# Recognition of a phage tail protein by a minibinder

A phenylalanine sits in a loop just past the end of a β-strand in the target, a phage tail protein. Its aromatic ring, the strand and a nearby loop running into a helix make up the site considered here.

Target sequence: MTLKKAITVEQSGAPASIHRIDSVTINFTANSTSVQMSSFYDDAARRANRTPLANSMLSVEGVPKAGKDPKAYVEAALVSPVPEGEDGDATLKQYATNRYAFSGAEIIAD

The starting design, a 63-residue minibinder: GSVVTMTLPLSKNGKIEIEIEKDPETGNVTITVNYYDDDYYDKEAIFKFMAKAYKEAEKLLKQ

The binder's third strand pairs with the target's backbone at Asp22, Val24 and Ile26, while its helix lies against target Phe28 and the target segment from Pro64 to Pro70. Below, residues belong to the binder unless assigned to the target.

All structures and binding outcomes here are computed, and none is measured. A script chooses the substitutions, and each variant is made from and compared with the best design so far, called the working design.

## 1. V29F

In this model, V29F appears to leave binding no better or worse. Val29, in the third strand, only grazes the target. Phenylalanine rests against target Phe28 and makes backbone hydrogen bonds to target Phe28 and Thr29, but Asn28 loses its hold on target Thr29. Gains and losses may cancel, and the starting design stays.

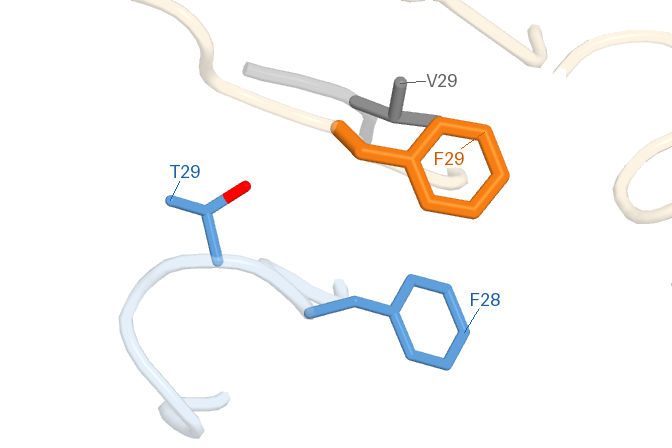
V29F beside target Phe28 and Thr29, with the old side chain gray, the new one orange and target residues blue. Here and below, any dashes link polar atoms that lie close in one sampled model; some don't hold up in repeat predictions, and the text doesn't count them.

## 2. F47L

F47L appears to have no effect on predicted binding. In the helix, Phe47 lies against target Gly67, whereas leucine meets target Lys68 and Asp69, and Ile46 loses contact with the latter. Packing seems merely to shift along the loop, and the substitution is not kept.

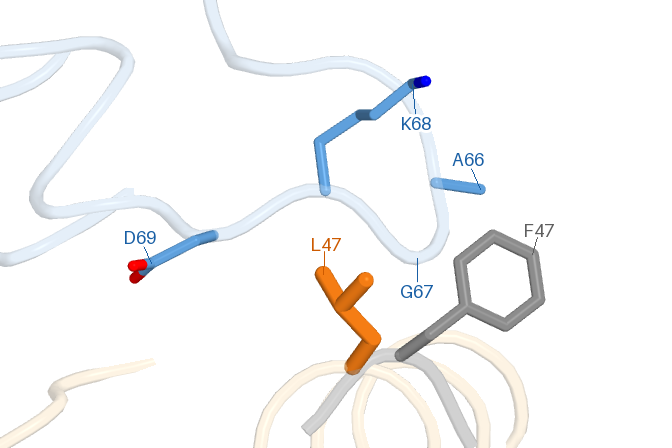
F47L beside the target loop from Ala66 to Asp69.

## 3. I16L + D38V + K43E

Predicted binding after I16L + D38V + K43E: improved, tentatively. Positions 16, in the second strand, and 43, in the helix, have no steady target contact before or after. Loop residue Asp38 gives up a salt bridge with target Arg46, and valine only brushes target Asp110. Elsewhere, Tyr41 gains packing and a hydrogen bond with target Asp69.

The benefit may be indirect, and no single substitution can be credited. All three enter the working design.

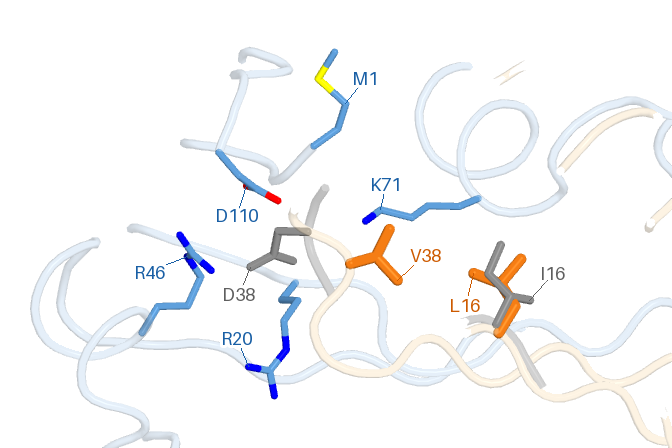
D38V and I16L, with target residues including Arg46, Lys71 and Asp110.

## 4. F47L

The F47L variant is now assessed against the new working design, and its predicted binding is judged equivalent. Leucine again trades target Gly67 for target Lys68 and Asp69. Tyr35 and Tyr41 gain packing, but Tyr35 loses its hydrogen bonds to target Asp69 and Lys71, and Glu43 approaches the like charge of target Asp69. Phe47 stays.

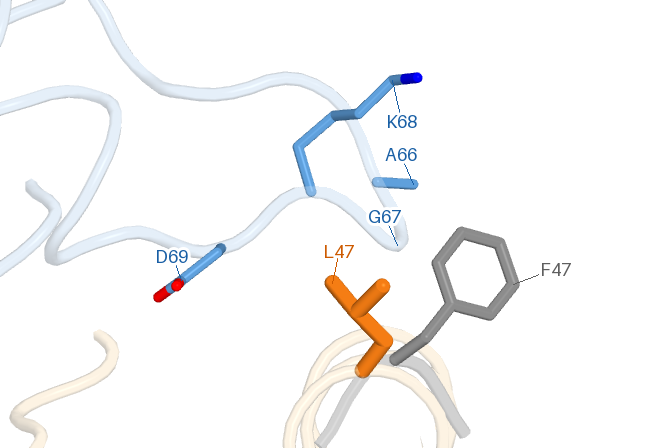
F47L in the new working design, with target Ala66, Gly67, Lys68 and Asp69.

## 5. Y41R

Benchmarked against the working design, Y41R ranks about equally for predicted binding. The loop tyrosine's contacts with target Asp69 disappear, and arginine finds no steady partner despite its complementary charge. Ala57 and Leu61 meanwhile settle against target Phe28. Either this compensates or the tyrosine contributes little. The substitution is not kept.

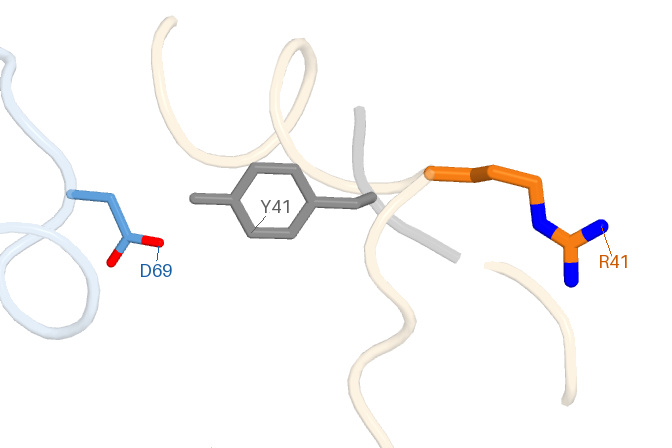
Y41R with target Asp69.

## 6. N28S + I31Y + Y54D

As the prediction has it, N28S + I31Y + Y54D is a loss for binding. Tyr31 preserves the strand contacts of isoleucine, but Ser28 loses the hydrogen bond to target Thr29. In the helix, Tyr54 had touched target Ile26, Phe28, Lys65 and Ala66 and bonded to the backbone of target Pro64; aspartate scarcely reaches the target.

Replacing a bridging ring with a short, charged group is a plausible cause, although it is not tested alone. The variant is set aside.

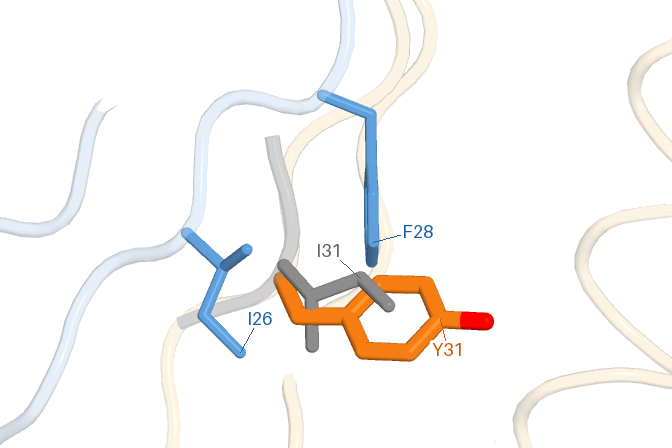
I31Y with target Ile26 and Phe28.

## 7. V29K + I31T + F47V

In this model, V29K + I31T + F47V appears to leave the binder worse at binding. Lys29 keeps its backbone pairing and adds contacts with target Phe28 and Thr29, while Val47 still meets target Gly67. Thr31, smaller and more polar than isoleucine, loses target Phe28, and Thr30, Met50 and Tyr54 each shed some packing. Thinner nonpolar coverage may explain the decline. None of the three is kept.

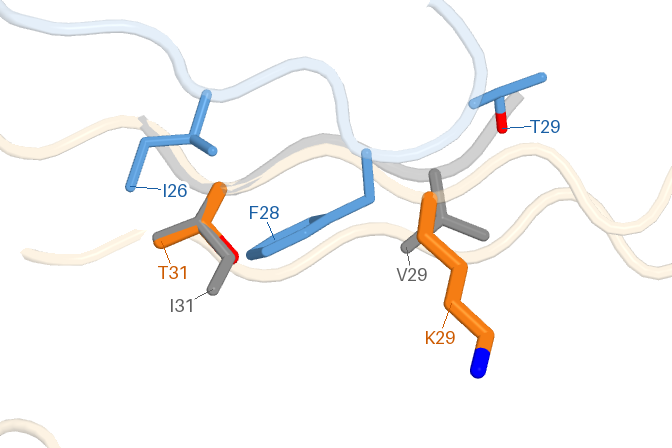
I31T and V29K with target Ile26, Phe28 and Thr29.

## 8. T30A + V33A + A51V

T30A + V33A + A51V appears to have no net effect on modelled binding. Ala30 gives up most of threonine's contact with the target strand. Ala33 keeps the backbone pairing with target Val24 and touches target Pro70, while helix position 51 remains marginal. The strand seems to tolerate these smaller side chains, perhaps because its backbone still pairs. The working design stands.

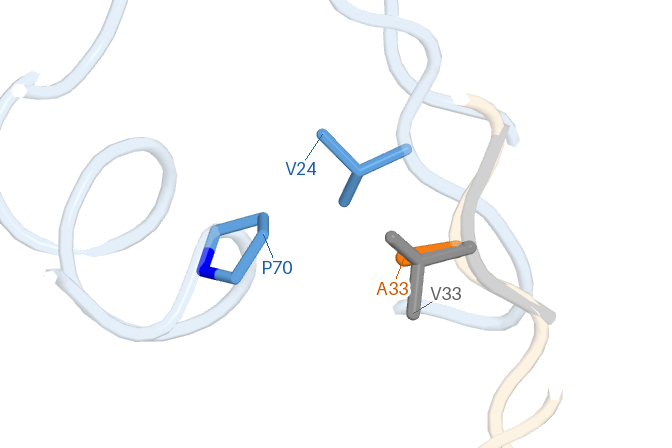
V33A with target Val24 and Pro70.

## 9. T30N

Predicted binding after T30N: unchanged, tentatively. Like threonine, asparagine lies against target Thr25 and Asn27, though it loses target Ile26, and Val29 loses its backbone pairing with target Phe28. Either small polar side chain seems to suit these polar neighbours. Thr30 stays.

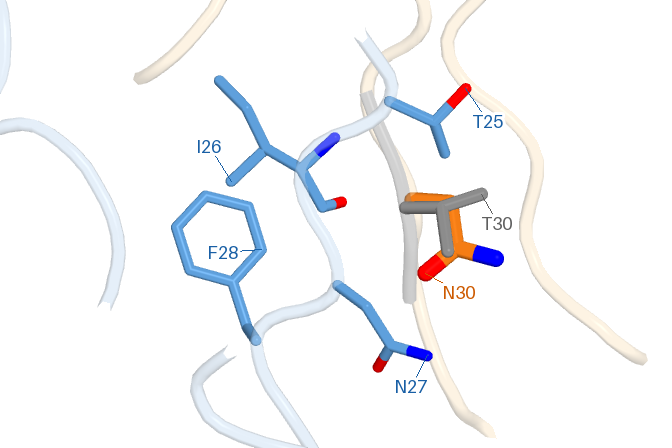
T30N with the target segment from Thr25 to Phe28.

## 10. N28Q + V33T + Y35W

The N28Q + V33T + Y35W variant is assessed against the working design, and its predicted binding is judged worse. Gln28 moves its hydrogen bond from target Thr29 to target Asn27, and Thr33 adds a bond to the backbone of target Val24. Trp35 stays paired with target Asp22 and rests on target Pro70 and Lys71, but lacks tyrosine's hydrogen bonds to target Asp69 and Lys71.

The missing hydroxyl may matter, yet variant 4 loses the same bonds without a net penalty, so the cause remains open. The variant is dropped.

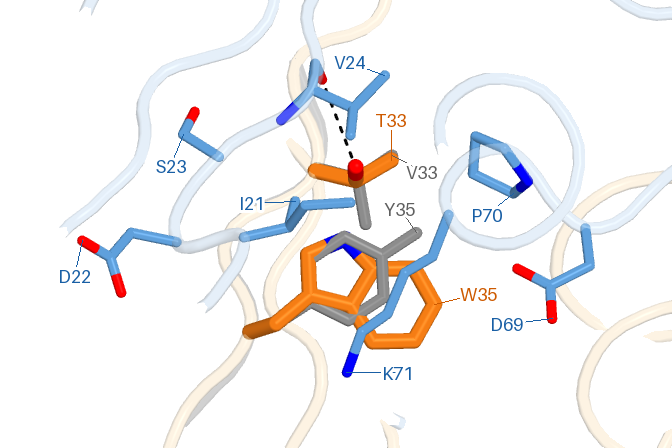
Y35W and V33T with target residues including Asp22, Val24, Asp69, Pro70 and Lys71.

## 11. N28A + V29A + Y41F

Benchmarked against the working design, N28A + V29A + Y41F ranks lower for predicted binding. Ala29 preserves the backbone pairing, but Ala28 loses the hydrogen bond to target Thr29, and Phe41, lacking a hydroxyl, lets go of target Asp69. Variant 5 tolerates losing these same bonds, so reduced packing near target Thr29 may contribute. Nothing is carried forward.

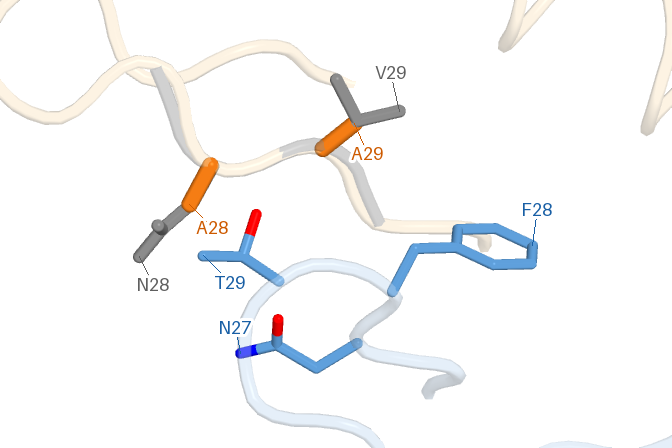
V29A and N28A with target Asn27, Phe28 and Thr29.

## 12. I31M

As the prediction has it, I31M is a gain for binding. Methionine keeps the backbone pairing with target Ile26 and the contact with target Phe28, although it no longer packs against the former. Val33 now meets target Pro70, Tyr54 meets target Gly67, and Val29 bonds to target Thr29 in place of Asn28, while Thr30 and Tyr35 lose some packing.

A flexible, unbranched nonpolar chain may let strand and helix settle more comfortably against the target. Met31 joins the working design.

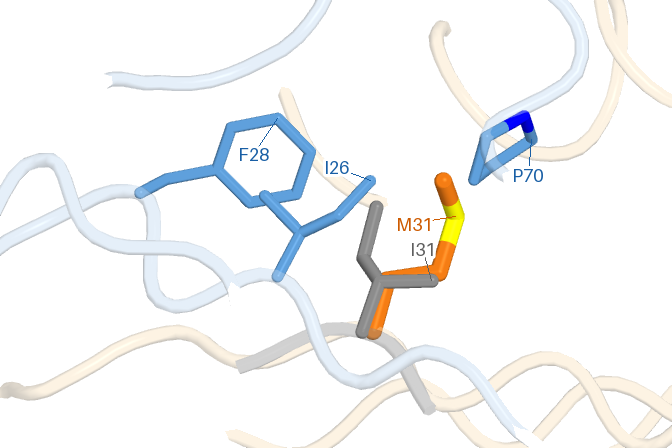
I31M with target Ile26, Phe28 and Pro70.

## 13. V33L

In this model, V33L appears to leave the binder worse at binding. Leucine retains valine's backbone pairing and its contact with target Pro70, and also reaches target Val24 and Ile26. However, Tyr54 loses its hydrogen bond to the backbone of target Lys68. The extra bulk may nudge the target loop away, so that more contact gives a poorer fit. Val33 stays.

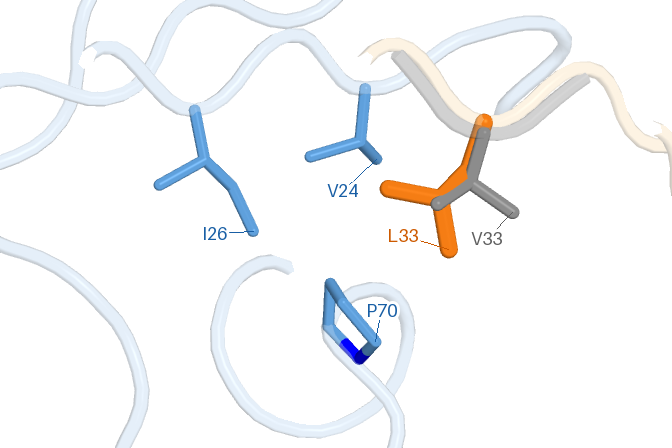
V33L with target Val24, Ile26 and Pro70.

## 14. M31G + I46F + M50E

M31G + I46F + M50E appears to impair predicted binding severely. Gly31 still pairs with the target strand but has no side chain to cover target Phe28. In the helix, Glu50 exchanges methionine's packing on target Pro70 for a bond to the backbone of target Gly67. Phe46 gains contact with target Asp69 and Pro70, while Val33 and Tyr54 lose contacts.

Removing both methionines probably strips the nonpolar centre of the interface, though the effects cannot be separated. The variant is dropped.

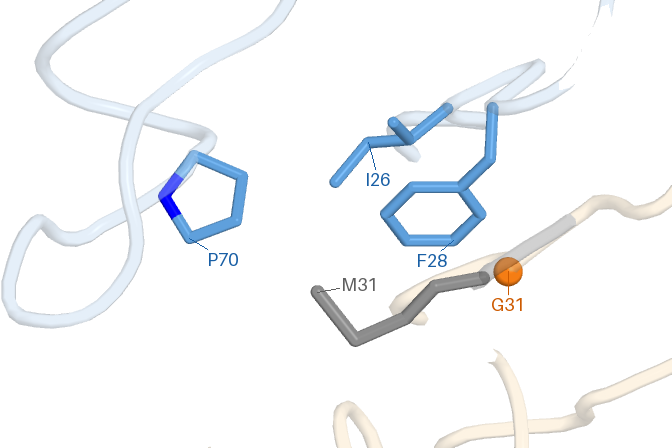
M31G with target Ile26, Phe28 and Pro70.

## 15. V33L + Y54F + A57Y

The V33L + Y54F + A57Y variant is assessed against the working design, and its predicted binding is judged far worse. Leu33 again reaches target Ile26. Phe54 stays against target Phe28 and Ala66 but loses target Gly67 and the bond to target Lys68. Tyr57, in the helix, touches target Phe28 as alanine did, while Leu61 loses that contact and Val29 loses its backbone bonds to the target.

The decline exceeds that of V33L alone, suggesting an added cost from the missing hydroxyl, crowding by Tyr57, or both. None is kept.

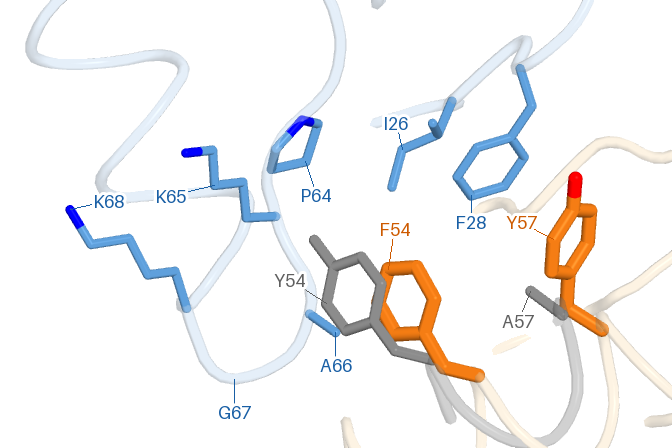
Y54F and A57Y with target Ile26, Phe28 and the target loop from Pro64 to Lys68.

## 16. Y40D

As the prediction has it, Y40D is a non-event for binding. The loop tyrosine has no steady target contact, and aspartate only skims target Asp110. Asp39 gains contact there, while Val33 loses target Pro70 and Tyr41 its bond to target Asp69. The position seems peripheral, and Tyr40 stays.

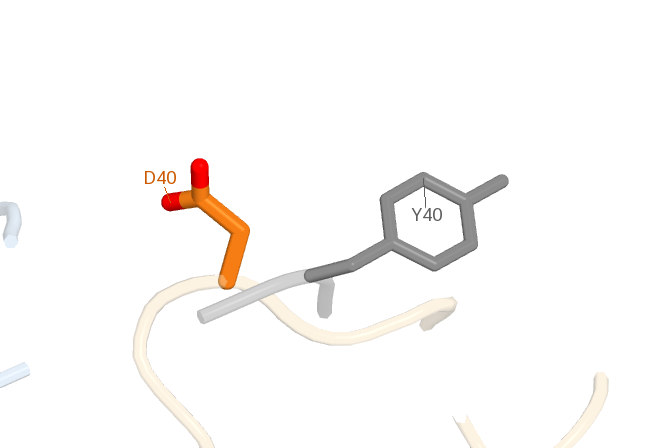
Y40D, with no target residue near enough to be drawn.

## The final design

The best design overall is variant 12, which carries I16L + I31M + D38V + K43E. It is predicted to bind far better than the start, and its interface is modelled with confidence.

Final sequence: GSVVTMTLPLSKNGKLEIEIEKDPETGNVTMTVNYYDVDYYDEEAIFKFMAKAYKEAEKLLKQ

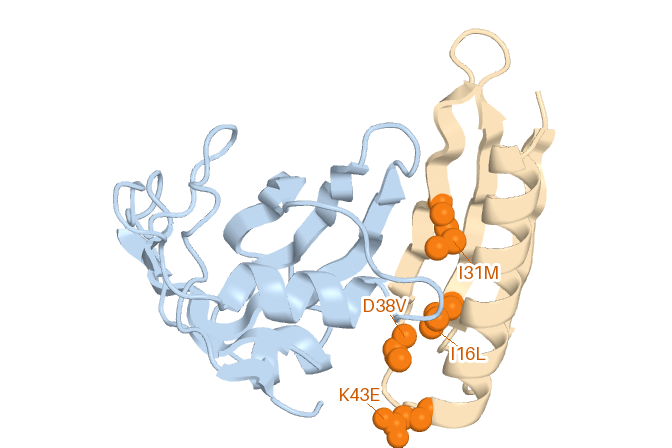
The final complex, with the target pale blue, the binder pale orange and side chains that differ from the start as orange spheres.

## What this target wants from a binder

The predictions favor a strand whose positions 29, 31, 33 and 35 pair with the backbone of target Phe28, Ile26, Val24 and Asp22. Side chains then decide the fit. Position 31 does best with methionine among the residues tried, and position 33 favors a compact side chain, valine over leucine. Tyr35 supplies hydrogen bonds to target Asp69 and Lys71.

From the helix, the favored design sets Met50 on target Pro70, Ala57 and Leu61 against target Phe28, and Tyr54 between that ring and the target's Ala66 to Lys68 loop. Positions 29, 30, 40, 41 and 47 tolerate the single substitutions tried.

The predictions argue against extra bulk at position 33. On the less direct evidence of combined substitutions, they also argue against small or polar residues at 31, acidic residues at 50 or 54, and a large ring at 57 together with loss of the Tyr54 hydroxyl.